Designing a minibinder against lactoylglutathione lyase

The starting design is a helical minibinder of 74 residues that rests its second and third helices against strands and loops of lactoylglutathione lyase from Eubacteriales. All structures and binding outcomes here are computed, and none has been measured.

Target sequence: MDKPIEDMRLAQIGFLVNDIEKTKKEFARFFGVEEPETVNSGEFEITKTQYRGEPAPKAKCYMTFFYFGDLQMELIQPNEEPSIWKEHLEQFGEGIHHISFNVKGMQKTISACEDWGMELLQKGEYRRGNGRYAFMDALDSLKVVVELLERDE

Starting binder sequence: REEIVEKFGVSSVFVSAAEQAVTGNAQRYGEEETVSRMLKMYGQFYDIYADDDDDNFPSKEEFVEIVRLLLALQ

Binder residues A17, Q20, M41 and F45 gather around target Y67, while binder I48 lies against target F65. The binder's D47 reaches the target's R127, R128, N130 and R151. Each step edits the current lead, the best design so far.

What does V to P at position 13 do? It is predicted to boost binding and is carried forward. In the second helix, valine touches target E37, whereas proline touches both E34 and E37. Binder Y49 also gains contact with target E37, and binder K60 pairs with target E153. Proline's rigid ring may help seat this part of the helix.

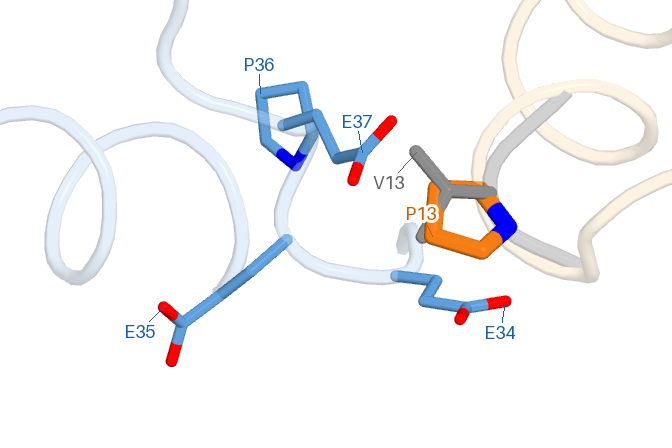
V to P at position 13, with the old side chain gray, the new one orange and target E34, E35, P36 and E37 blue. Here and below, any dashes link polar atoms that lie close in one sampled model; the text counts only contacts that most of the models share.

What about D to L at position 47, D to R at 54 and K to R at 60? Computed binding goes down sharply. Leucine lies against target Y126 and R128 but lacks aspartate's hydrogen bond to N130 and salt bridge to R151. Binder position 60 loses its salt bridge, and 54 has no lasting contact either way. Removing an acid from an arginine-rich patch is a plausible cause, though it is not isolated.

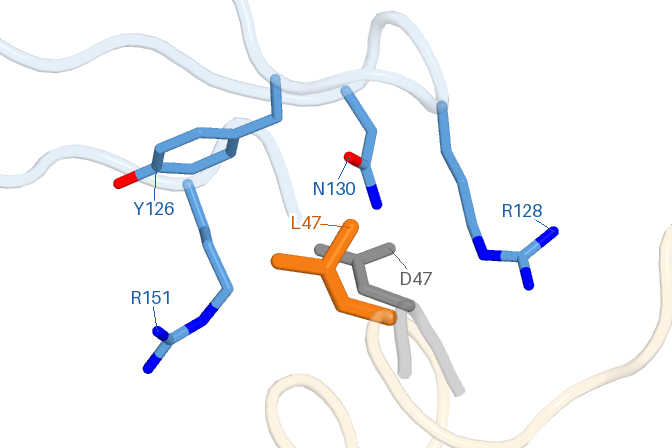
D to L at position 47, beside target Y126, R128, N130 and R151.

How do G to S at position 24 and D to E at 51 fare? The pair ranks far worse than the current lead. The original residues only graze target G69 and R128, respectively. The edited binder cannot be placed reliably, so contacts offer no explanation.

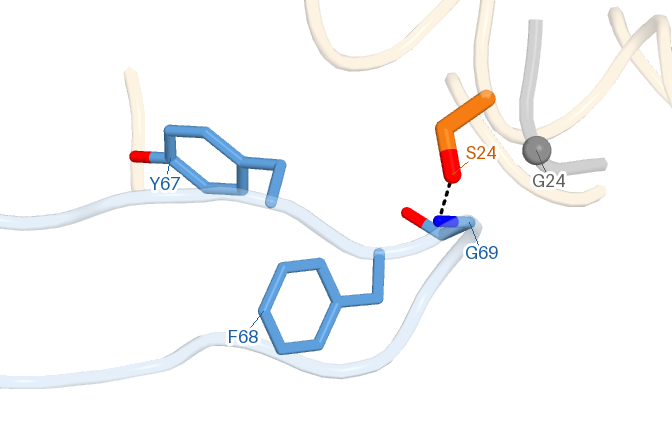
G to S at position 24, near target Y67, F68 and G69.

What follows from S to H at position 12, N to Y at 25 and G to D at 43? The design underperforms heavily in silico. Histidine gives up serine's hydrogen bond to target E34, and binder R1 and P13 lose their hold on that residue too. Tyrosine replaces a hydrogen bond to the target's D70 backbone with packing, while position 43 stays marginal. The losses around E34 may matter, despite a new bond from binder S16 to its backbone.

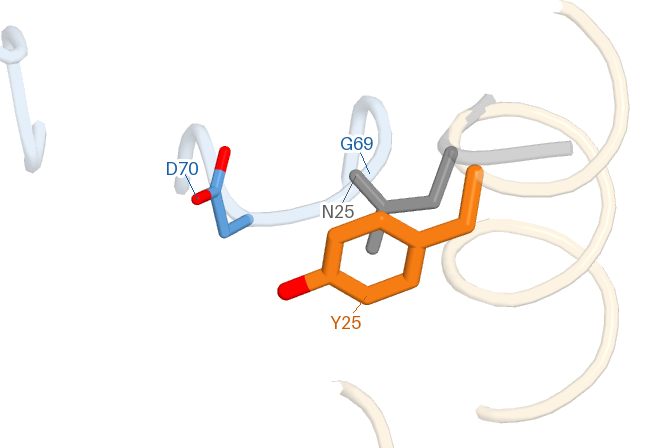
N to Y at position 25, with target G69 and D70.

How about N to L at position 25 with K to E at 40? This step outperforms the current lead in silico, and both edits are kept. Leucine rests against target G69 and D70, without asparagine's hydrogen bond. At position 40, a positive charge beside target R9 becomes a negative one that forms a salt bridge. Turning repulsion into attraction probably contributes, but the credit belongs to the pair.

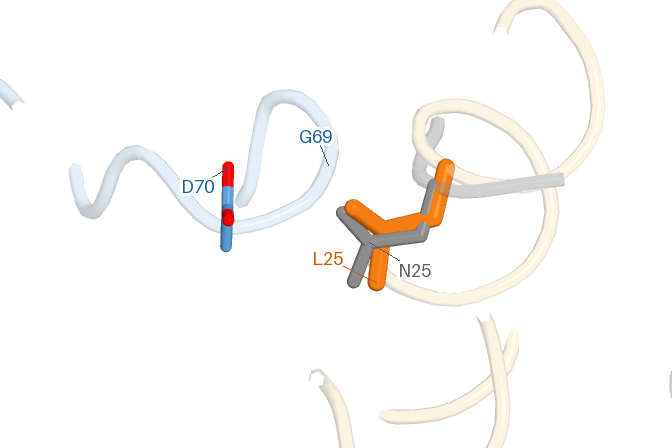
N to L at position 25, with target G69 and D70.

What happens with I to V at position 48? Computed binding is about the same, and the current lead stays. Both branched side chains contact target F65, suggesting that isoleucine's extra carbon is dispensable. A new salt bridge from binder D52 to target R127 brings no evident net gain.

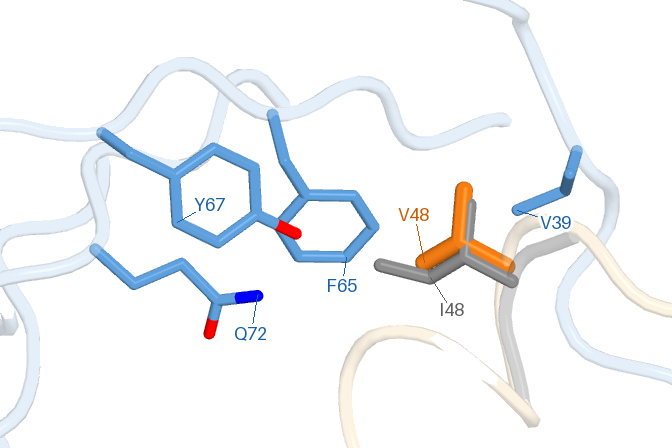
I to V at position 48, among target V39, F65, Y67 and Q72.

What comes of Q to M at position 20, Y to I at 46 and K to E at 60? Together they are expected to hurt binding. Methionine touches more of the target, adding F31, F66 and F68, but loses glutamine's hydrogen bond to the Y67 backbone. Isoleucine keeps little of tyrosine's contact with target R128, and position 60 loses an already faint contact. The broader packing apparently does not repay these losses.

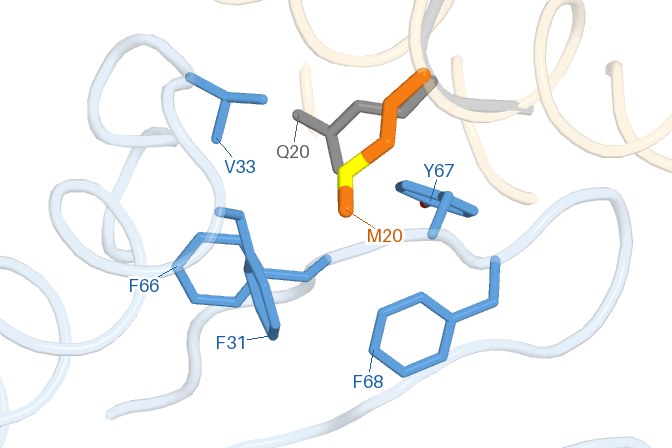
Q to M at position 20, with target F31, V33, F66, Y67 and F68.

Where do Q to Y at position 20 and Q to Y at 44 leave the design? It ranks far worse, with no dependable bound arrangement. In the current lead, both glutamines lie near target Y67, and binder Q20 bonds to its backbone. Bulky rings might crowd this area.

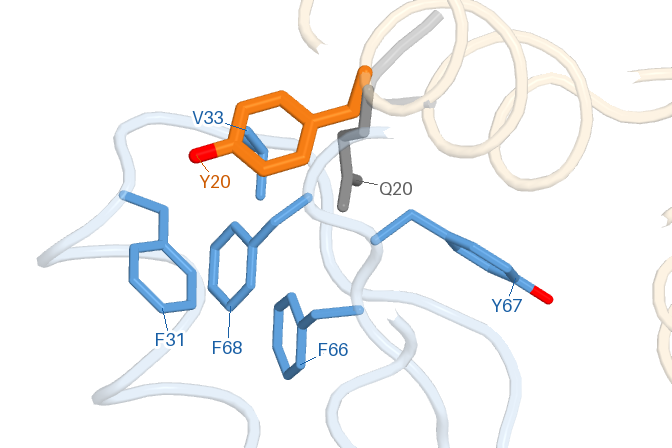
Q to Y at position 20, with target F31, V33, F66, Y67 and F68.

What does S to T at position 59 do? The ranking is essentially unchanged, so serine stays. Neither side chain makes lasting contact with the target from this binder loop, which fits the result.

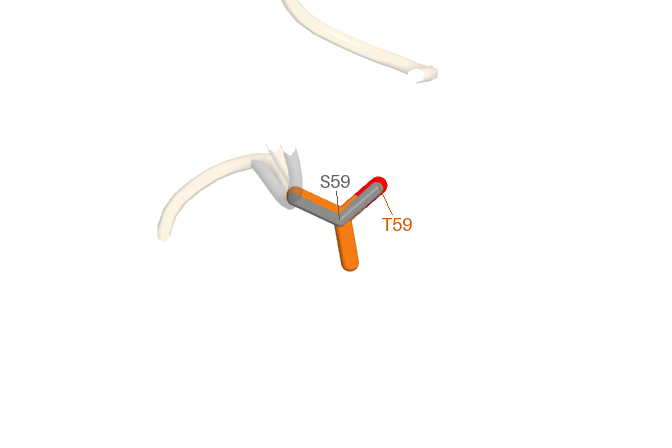
S to T at position 59, with no target residue close enough to draw.

How do A to E at position 21, F to W at 45 and Y to E at 49 fare? They are predicted to diminish binding greatly. Binder A21 and F45 originally touch target Y67, and binder Y49 touches target E37. The variant's placement is uncertain, so crowding at Y67 and repulsion from E37 are only possibilities.

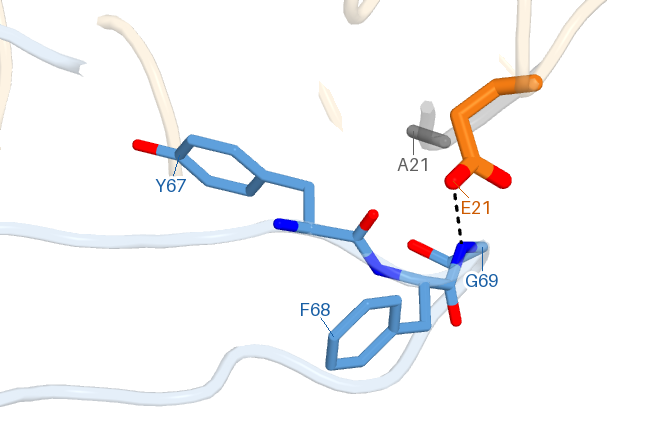
A to E at position 21, near target Y67, F68 and G69.

What about M to R at position 41? Computed binding goes down steeply. Methionine lies against target Y67 and D70, whereas arginine leaves Y67 and bonds to the backbone of G69 and D70. Binder Q20 also loses its packing against Y67, and binder Q44 its bond to target Q72. This lone edit suggests that new polar contacts cannot replace nonpolar cover for the target's aromatic ring.

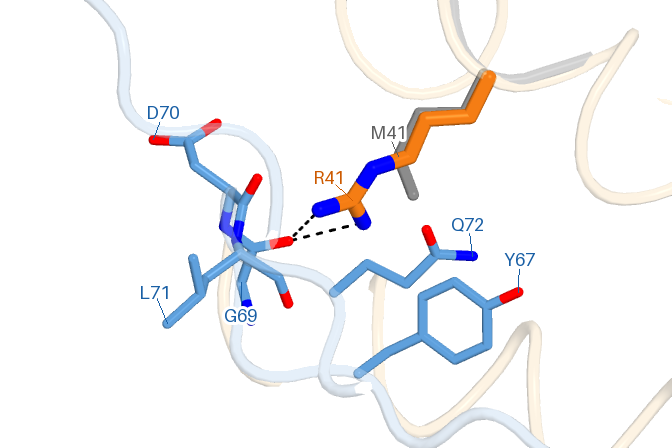
M to R at position 41, with target Y67, G69, D70 and Q72.

What results from Q to H at position 20, M to V at 41 and F to S at 45? The variant underperforms by a wide margin in silico. All the original residues contact target Y67, and the smaller valine and serine could leave its ring exposed. No trustworthy model of the complex emerges to confirm this.

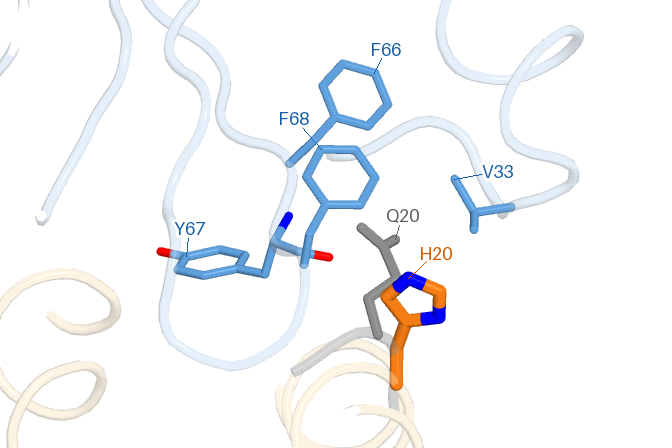
Q to H at position 20, beside target V33, F66, Y67 and F68.

How does A to I at position 17 do alongside K to R at 60? The combination ranks worse. Isoleucine touches target Y67 as alanine does, while arginine loses lysine's glancing contact with target E153. Binder Q44 even gains a hydrogen bond to Y67, so the contacts do not readily explain the decline.

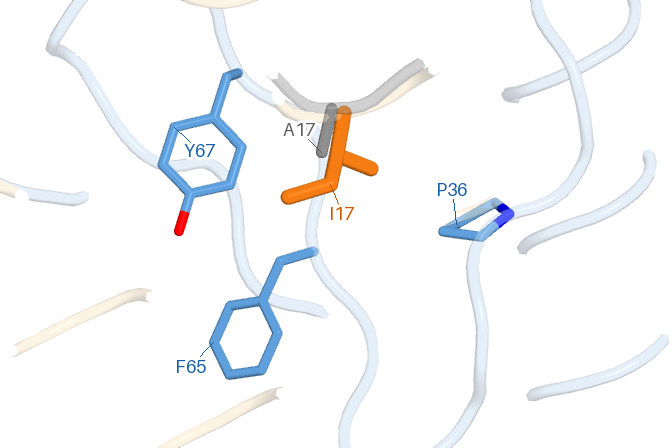
A to I at position 17, with target P36, F65 and Y67.

What happens with R to M at position 1, I to V at 48 and L to I at 71? Computed binding goes up, and this design becomes the current lead. Methionine drops arginine's salt bridge to target E34, valine still meets target F65, and binder position 71 has no lasting target contact before or after. Binder Q44 also loses its bond to target Q72. These contacts leave the gain unexplained, and the valine edit alone makes little difference.

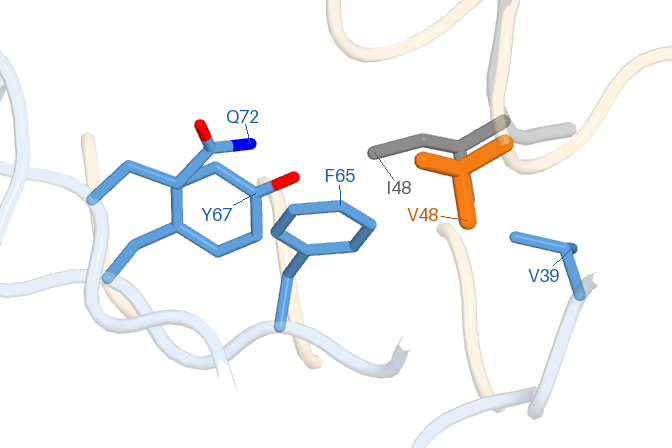
I to V at position 48, with target V39, F65, Y67 and Q72.

What about Q to M at position 20 with V to A at 48? The pair is predicted to diminish binding. Methionine again trades the hydrogen bond to the target's Y67 backbone for wider packing, while alanine still touches target F65. Both steps containing this methionine rank worse, hinting that the bond matters, though neither isolates it.

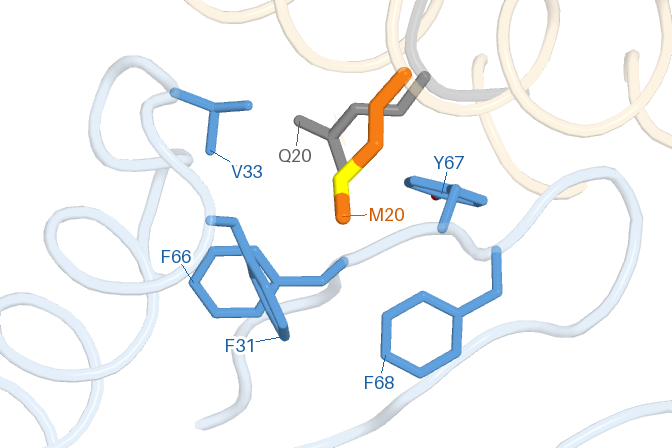
Q to M at position 20, among target F31, V33, F66, Y67 and F68.

What does P to S at position 13 do? It ranks about level with the current lead, so proline stays. Where proline rests against target E34 and E37, serine hydrogen-bonds to both, reaching E34 through a backbone bond. Polar contacts seem able to stand in for the ring here.

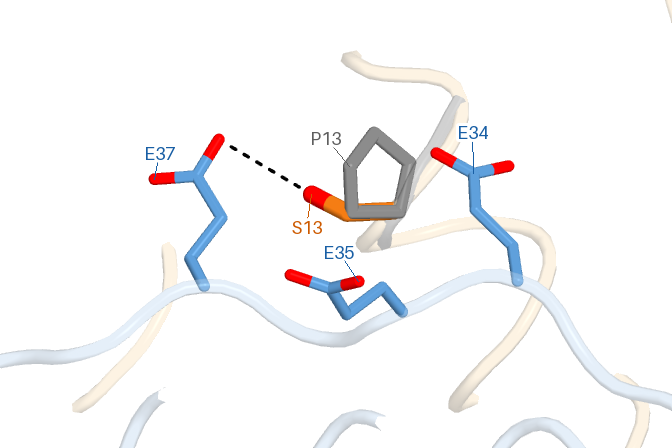
P to S at position 13, beside target E34, E35 and E37.

How do S to K at position 16, A to Q at 21 and Q to Y at 44 fare? They are expected to hurt binding severely. The originals only skim the target, position 16 near V33 and E34 and the others near Y67. Each replacement is larger and may not fit, but the complex is too uncertain to tell.

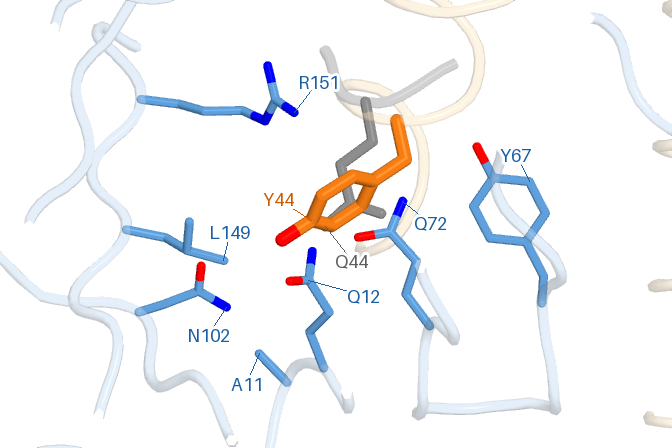
Q to Y at position 44, with target residues including Y67, Q72 and R151.

The best design overall ranks far better than the start and has a confidently predicted interface. It carries R to M at position 1, V to P at 13, N to L at 25, K to E at 40, I to V at 48 and L to I at 71.

Final binder sequence: MEEIVEKFGVSSPFVSAAEQAVTGLAQRYGEEETVSRMLEMYGQFYDVYADDDDDNFPSKEEFVEIVRLLIALQ

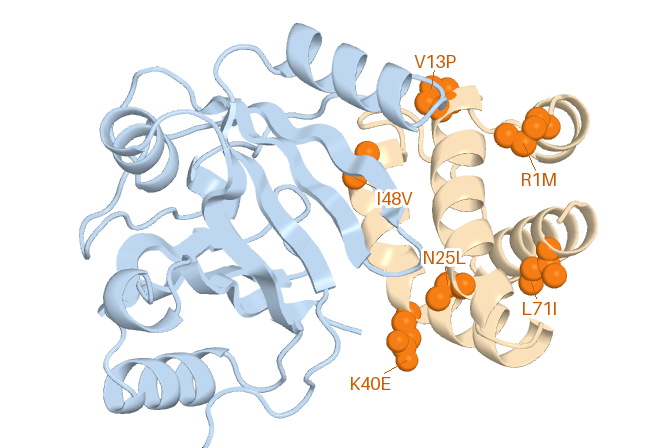
The final complex, with the target pale blue, the binder pale orange and side chains that differ from the start as orange spheres.

The predictions favor a binder that surrounds target Y67 with a small A17, nonpolar M41 and F45, and a Q20 that bonds to the target backbone. Valine or isoleucine at position 48 suits target F65, and proline or serine at 13 suits target E34 and E37. Around this core, binder L25 covers target G69 and D70, and binder Y46 leans on target R128. The favored charges are complementary: binder E40 with target R9, binder R37 with target D70, and binder D47 and D52 with the target's patch of R127, R128 and R151.

The clearest thing to avoid, according to the predictions, is arginine at position 41. Combined edits also argue, less directly, against replacing binder Q20 or D47, or adding bulk at positions 17, 21 and 44 around target Y67.